# Designing a minibinder for a host nuclease inhibitor protein

The target is the host nuclease inhibitor protein from Pseudomonadaceae.

Target sequence: MGKITIETLMEQAQVYASAWSLVGGPFDGGDQLANANKEKADLEEMLEDFLEQIEASAGREKLQEIAQGLIKWHAHKVKNFRSVLDTPKDTEVRLDTGGDEPLVLSGEALKGFRIGLTIGLEWIEKFPLSIERTAPSDEEE

Starting binder: GPTIDLDAITTREQVFAFVLFFTEFMGIIEHLALTGDPDDPVIREKFRRLREEFPQFEPFIPELPPR

Predicted structure:
Amino acid sequence: MGKITIETLMEQAQVYASAWSLVGGPFDGGDQLANANKEKADLEEMLEDFLEQIEASAGREKLQEIAQGLIKWHAHKVKNFRSVLDTPKDTEVRLDTGGDEPLVLSGEALKGFRIGLTIGLEWIEKFPLSIERTAPSDEEE
Amino acid sequence: GPTIDLDAITTREQVFAFVLFFTEFMGIIEHLALTGDPDDPVIREKFRRLREEFPQFEPFIPELPPR
């Protein structure tokens, strides 16, 4: 079985998050829950394989990779939401929903999307991620 | 410093659960962006399921406005 890299793991995490975001939404034709469950199972398998490598190598190193991946992912989302909100209100937005054509948002749909981004940004920022490190306990002063 | 100390999540079981929790949380945020409606019953149900599946992470879930 090939080794799971942090890059592959984080790609699958985003794939599952995107699949979960579509469940029960305006683009759910009735099969998105089944798709989301498949992507979740794939993520669970990758996580198990990645974490088994802890016993074969430095375990702290693997946990640190996951922590940094989640922090980067969180920061990327915040940056993306802010980037869209910083454009003029009438700027069309393209969404890649996994279908054959991107969804192009304008008019009332774009207004709704920007409202969702504004509120979503508030919720993401209330869930900050960091690696908390006490400064080295020996002399810093 | 802020808020979640990822170095304190150190067992395989804790890490497994946190990655799934965080990933599902991000999915709910993306759903909110797609719908623009934080009072959407689907969003409320997704948060309810998130709390049930990961009760250990409930303090990090935003409180939804009452109906």

Every structure and change in binding here is a prediction, not a measurement.

## The target's W20 and the binder's first helix

The first mutant changes the binder's D to Q at position 7, T to Y at 10 and K to W at 46. D7 forms a salt bridge with target R133, T10 grazes target L63, and K46 hydrogen-bonds to the target backbone at W20 and V23. Is this a weaker or stronger partner?

Apparently neither, by prediction, so the starting design stays. The salt bridge and hydrogen bonds disappear, suggesting they are dispensable, though W46 may compensate by resting against target W20, S21 and V23.

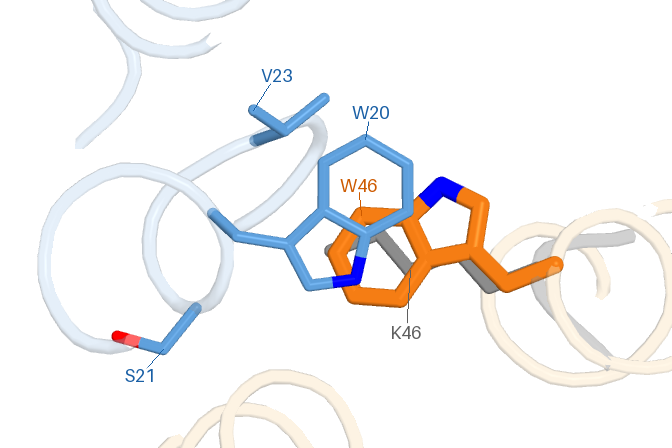
K to W at position 46 beside target W20, S21 and V23, with the old side chain gray, the new one orange and the target blue. In every panel, a dashed line is a polar contact in that particular model; the text follows the consensus of the predictions, so the two can differ.

Next come F to M at position 16, T to V at 23 and A to P at 33. F16 lies along target E44, L47, E48 and L51, T23 sits among target A13, Y16, A17, L43 and W73, and A33 touches target F113 and L117. Can these substitutions be regarded as beneficial?

Yes, predicted binding improves, and all three are kept. M16 and V23 have the same neighbors as before, while P33 adds target G116. Valine resembles threonine without the hydroxyl, which plausibly suits this largely nonpolar pocket, though its effect is not isolated.

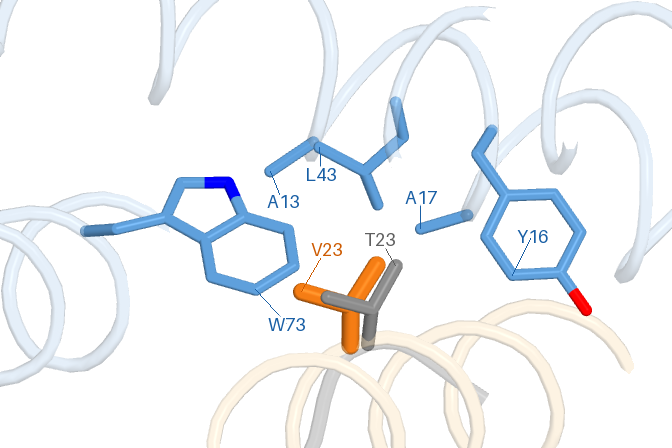
T to V at position 23 among target A13, Y16, A17, L43 and W73.

Binder K46 still holds the target backbone at W20 and V23. Does K to Y at position 46 weaken binding?

No, modelled binding looks unaffected, and lysine stays. Tyrosine makes equivalent hydrogen bonds, so the positive charge seems unnecessary.

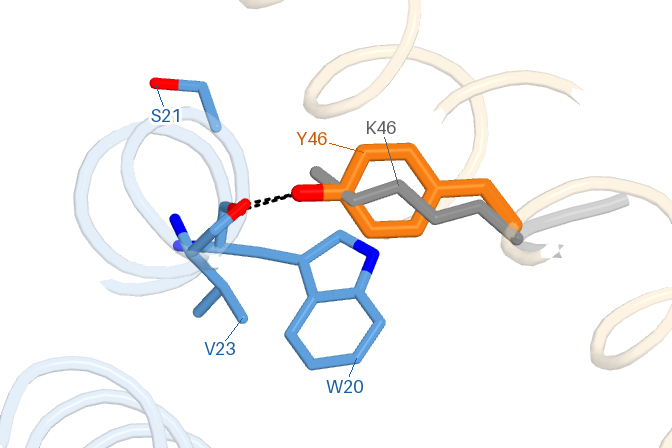
K to Y at position 46 beside target W20, S21 and V23.

## Around the target's F127 and F113

The ring of binder F25 leans on target F127. Is F to Y at position 25 worth making?

Probably, yes. A gain in binding is predicted, making this the best design so far. Y25 still meets F127, and binder F60 picks up target P128, but some hydrogen bonds elsewhere vanish. The contacts do not clearly explain the gain.

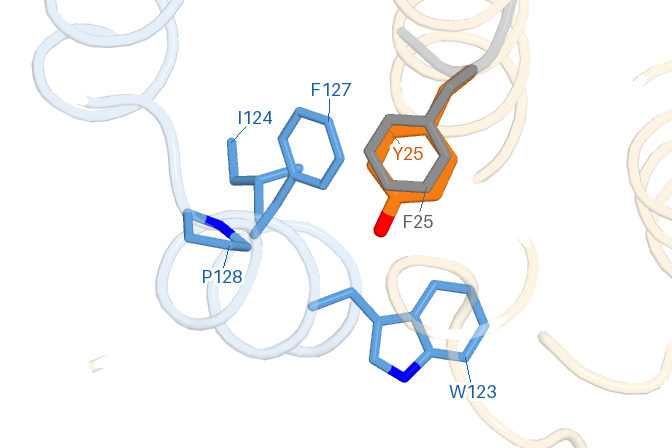
F to Y at position 25 near target W123, I124, F127 and P128.

Binder L34 rests against target P26. Does L to T at position 34 make a weaker or stronger partner?

Weaker, the prediction says. T34 still touches P26, but a shorter, more polar side chain probably covers that nonpolar ring less well.

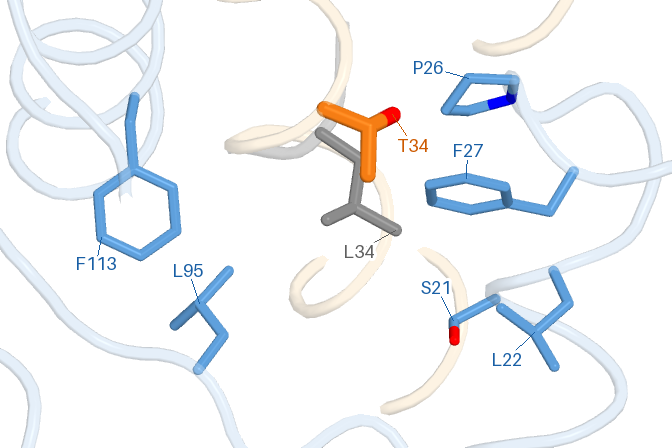
L to T at position 34 near target L22, P26 and F27.

Binder P33 sits against target F113, G116 and L117. Can going back, P to A at position 33, be considered beneficial?

No, it is predicted to be detrimental. Alanine keeps only L117, and the binder's neighboring L32 and L34 lose contacts too. Proline's compact ring seems to fill this spot and may help position the end of the helix.

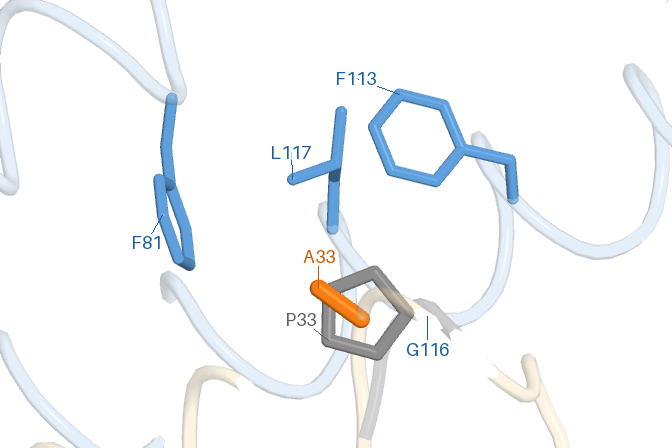
P to A at position 33 beside target F113, G116 and L117.

Now take D to Y at position 7, Y to L at 25 and M to F at 26. In the best design so far, D7 pairs with target R60, Y25 touches target F127, and M26 meets target W73 and K77. Does this combination weaken binding?

Yes, and the predicted loss is large. Y7 cannot form the salt bridge, L25 offers F127 no aromatic ring, and F26 additionally reaches target H74 and F127. Lost interactions or crowding could each be responsible.

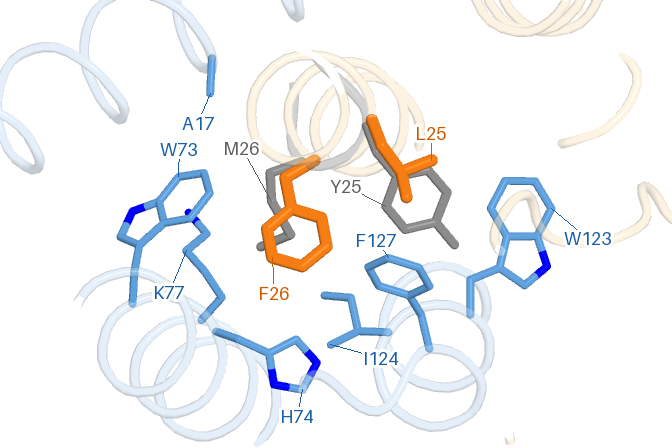
M to F at position 26 and Y to L at 25 near target W73, H74, K77 and F127.

Another mutant combines F to W at position 22, V to T at 23 and P to A at 33. F22 nestles among target L70, W73, F127 and L129, V23 occupies the pocket by target Y16, and P33 covers target G116. Worth trying?

Probably not; binding is predicted to fall sharply. W22 trades L129 for target H74, T23 returns a hydroxyl to the pocket, and A33 loses G116. Alanine is already unfavorable alone, and the other substitutions likely deepen the loss.

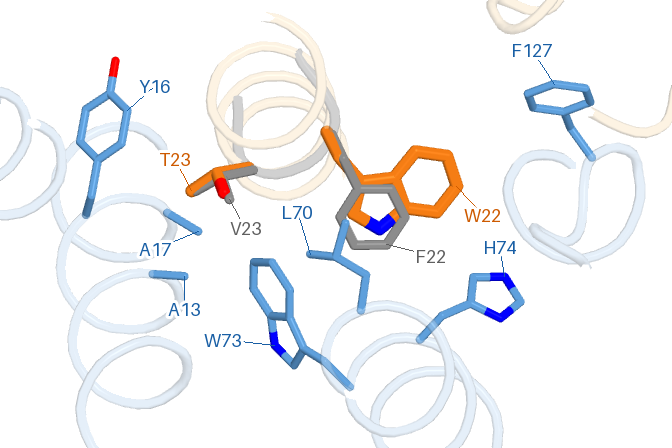
V to T at position 23 and F to W at 22 near target Y16, L70, W73 and F127.

Binder G36, in a loop, skims target G112, I115 and G116. Is the mutant with G to H at position 36 a weaker or stronger partner?

Weaker, it appears from the model, even though histidine settles against G112. The loop may need glycine's small size or backbone freedom.

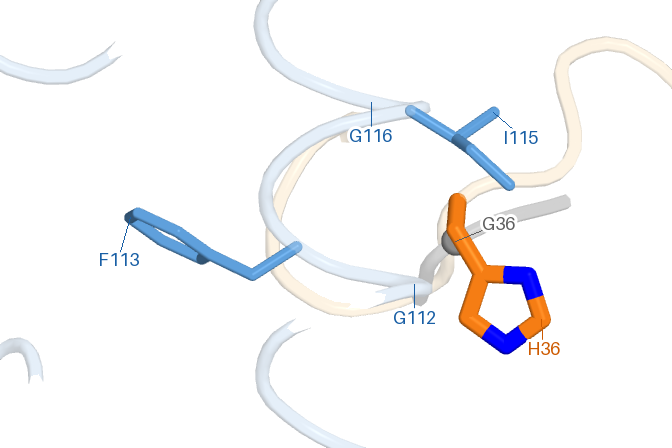
G to H at position 36 near target G112, I115 and G116.

## The target helix from R60 to F81 and its surroundings

Consider V to I at position 15, F to L at 18 and T to V at 35. V15 touches target L51 and L63, F18 touches target L70, and T35 has no lasting partner. Can this set be regarded as beneficial?

Yes, computed binding improves, and all three carry forward. I15 brings more bulk to the same leucines, L18 only brushes L63 and L70, and V35 grazes target P26. The backbone of binder I9 gains a hydrogen bond to target R60. The binder may be seating itself better, but no single substitution can take the credit.

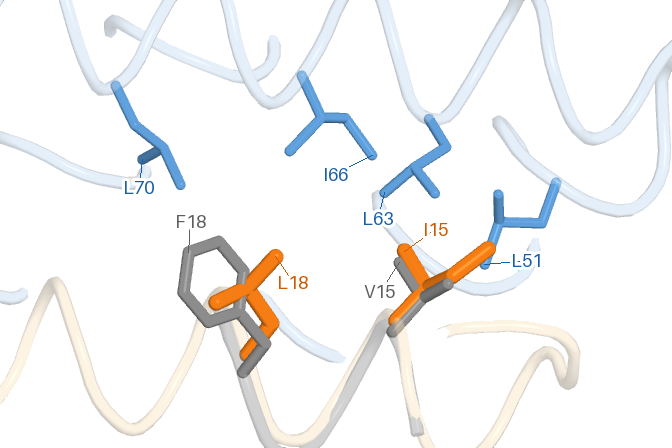
V to I at position 15 and F to L at 18 near target L51, L63, I66 and L70.

The next mutant has V to I at position 23, P to A at 33 and E to K at 53. V23 fills the pocket by target Y16, P33 meets target G116, and E53 forms a salt bridge with target K40. Do these substitutions weaken binding?

Yes, they are expected to. I23 keeps the pocket contacts, but A33 loses G116, and K53 puts a positive charge beside K40, which also loses its bridge to binder E24. Repulsion is plausible, though alanine alone might explain the drop.

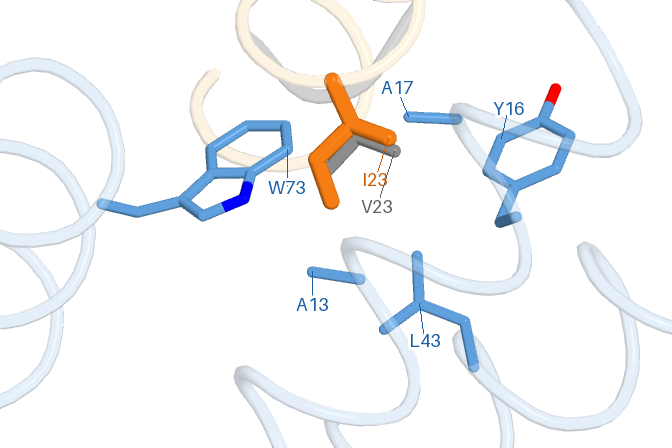
V to I at position 23 among target A13, Y16, A17, L43 and W73.

Binder M26 now touches target W73 and H74, while H31 hydrogen-bonds to the target backbone at S21, as K46 does at W20 and V23. Are M to W at position 26, H to Y at 31 and K to I at 46 worth it?

Probably not; predicted binding drops steeply. W26 spreads onto target K77, V78, F81 and I124 and hydrogen-bonds to H74, but Y31 and I46 give up their backbone bonds. Tryptophan's extra contacts may reflect crowding more than fit.

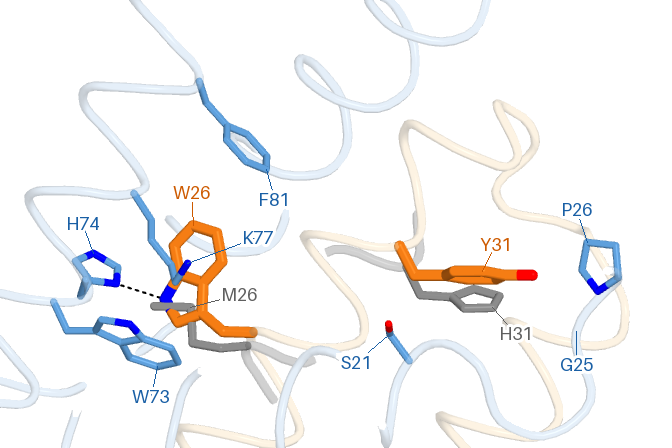
M to W at position 26 and H to Y at 31 near target S21, W73, H74 and K77.

Then come T to V at position 3, P to Q at 33 and F to Y at 47. T3 brushes target P128, S130 and E132, P33 lies on target F113, G116 and L117, and F47 meets target W123. Is this partner weaker or stronger?

Much weaker, according to the prediction. V3 rests on S130 and Y47 keeps W123, while Q33 exchanges G116 for target F81. A flexible, polar glutamine in proline's nonpolar niche is the likeliest cause.

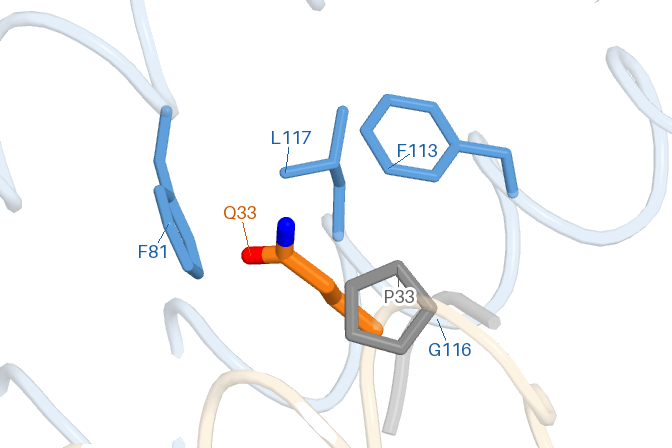
P to Q at position 33 beside target F81, F113, G116 and L117.

Binder L18 lightly touches target L63 and L70, K46 holds the target backbone at W20 and V23, and F60 rests on target P128. Can L to F at position 18, K to R at 46 and F to Q at 60 count as beneficial?

No, together they are modelled as detrimental. F18 engages target L70 and L129, R46 loses the backbone bonds, and Q60 shifts to target F127. Binder I9 also loses its bond to target R60. Since tryptophan at 46 gets by without those backbone bonds, the cause may lie at 18 or 60.

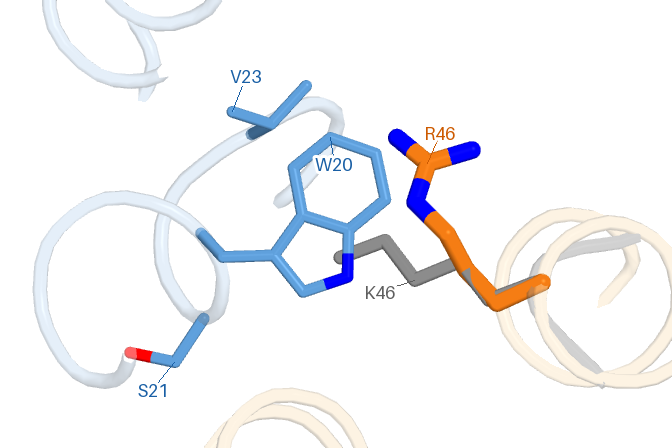
K to R at position 46 beside target W20, S21 and V23.

## The target's W73 pocket and nearby E44 and L47

This mutant carries F to I at position 22, K to G at 46 and R to S at 67. F22 is surrounded by target L70, W73, H74, F127 and L129, K46 lies on target W20 and V23, and R67 has no stable contact. Does the trio weaken binding?

Yes, severely, in the prediction. I22 touches only target L70 and P128, G46 hardly reaches W20, and S67 remains free. Losing the aromatic contacts at 22 probably matters, as may stripping the side chain from 46.

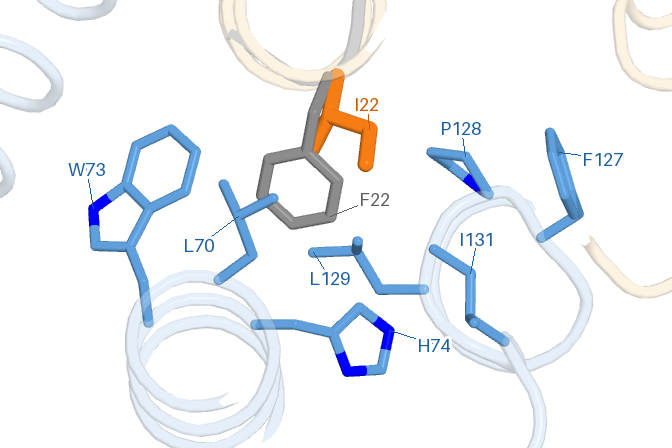
F to I at position 22 near target L70, W73, H74, F127 and L129.

Binder D7 pairs with target R60, L20 lies against target E44, and I28 skims target W20. Is it worth changing D to P at position 7, L to K at 20 and I to V at 28?

Probably not; binding is expected to fall. K20 gains a salt bridge to E44 and V28 still skims W20, but R60 loses its bridge and its hydrogen bonds to the binder backbone at L6 and I9. Proline may reshape that loop at a cost the new charge pair cannot repay.

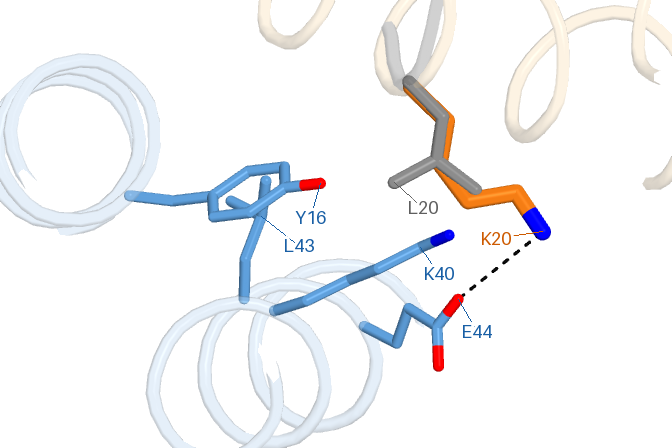
L to K at position 20 near target Y16, K40, L43 and E44.

Next are F to E at position 22, V to I at 23 and P to A at 33, replacing residues that touch target L129, L43 and G116, respectively, among others. Is the result a weaker or stronger partner?

Weaker, by computation, and each of those contacts is lost. E22 hydrogen-bonds to target H74 and stays against L70, W73 and F127. Burying a charge there is probably costly, but its effect cannot be separated from alanine's.

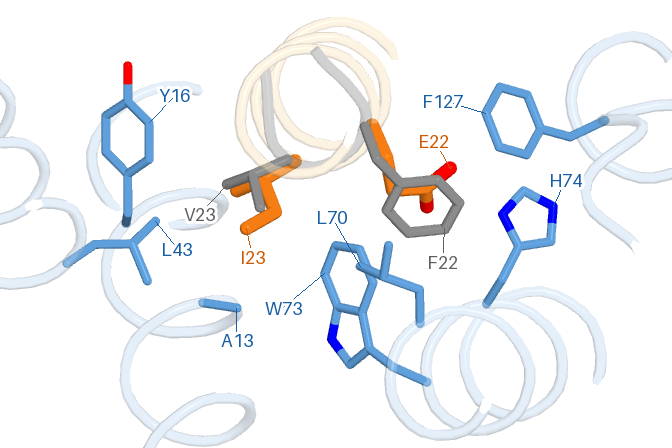
F to E at position 22 and V to I at 23 near target Y16, L43, W73 and H74.

Binder L18 grazes target L63 and L70, V19 sits on target L47 and I66, and I28 brushes target W20. Can L to R at position 18, V to L at 19 and I to M at 28 be called beneficial?

No, they are predicted to be highly detrimental. R18 finds no lasting partner, L19 swaps I66 for L70, and M28 turns to target W123. A charge beside the target's leucines, or extra bulk at 19, may unseat the helix.

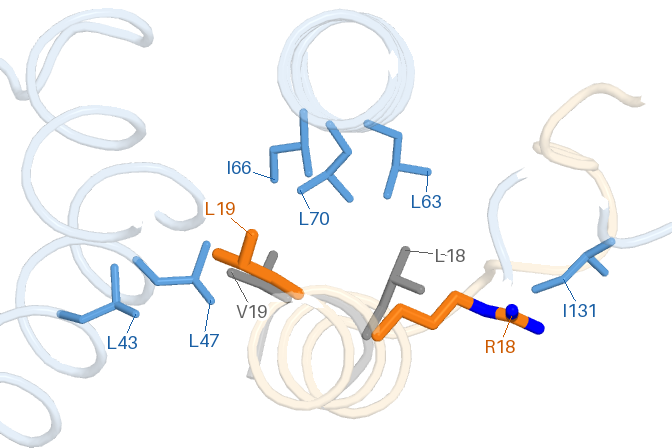
V to L at position 19 and L to R at 18 near target L47, L63, I66 and L70.

Binder M26 lies against target W73 and H74. Does M to L at position 26 weaken binding?

Yes, in the model it does. L26 keeps W73 but trades H74 for target I124, which binder I29 stops touching. Methionine's slim, flexible chain may fit where branched leucine and the larger rings struggle.

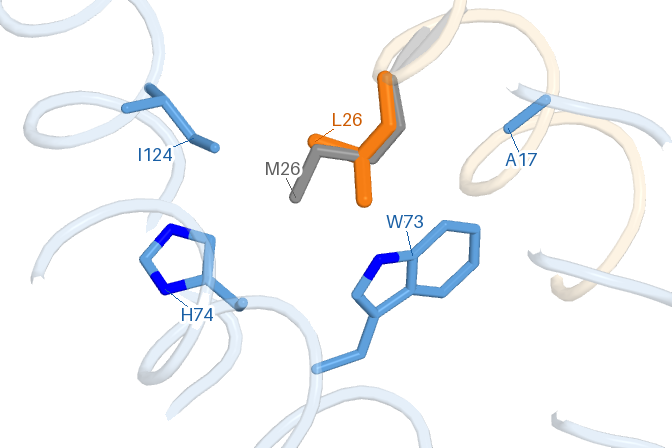
M to L at position 26 near target A17, W73, H74 and I124.

## The whole interface

The best design overall combines F to M at position 16, T to V at 23, A to P at 33, F to Y at 25, V to I at 15, F to L at 18 and T to V at 35. It is predicted to bind far better than the starting binder, with a confidently modelled interface.

Final sequence: GPTIDLDAITTREQIMALVLFFVEYMGIIEHLPLVGDPDDPVIREKFRRLREEFPQFEPFIPELPPR

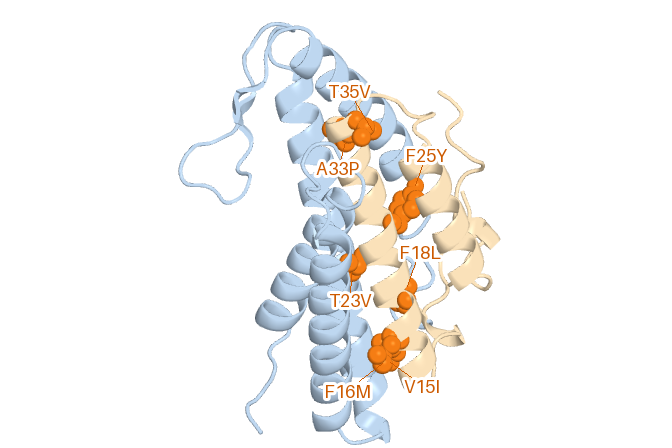
The final complex, with the target pale blue, the binder pale orange and side chains that differ from the start as orange spheres.

For this target, the predictions favor a first helix with a closely fitted, mostly nonpolar face. Single substitutions give the clearest support to binder Y25 against target F127, M26 against target W73 and H74, P33 on target F113, G116 and L117, and L34 on target P26, followed by glycine at 36. Combined mutants suggest, less firmly, phenylalanine at 22, valine at 19 and 23, and aliphatic side chains at 15 and 18.

Around that core, the favored design keeps binder D7 and its loop on target R60, acidic E24 and E53 by target K40, and H31 bonded to the target backbone at S21. Binder position 46 accepts lysine, tyrosine and apparently tryptophan. The predictions discourage alanine at 33 and, with the caution due to combined substitutions, glutamine there, large rings at 26, charges at 18 or 22, and a positive charge facing target K40.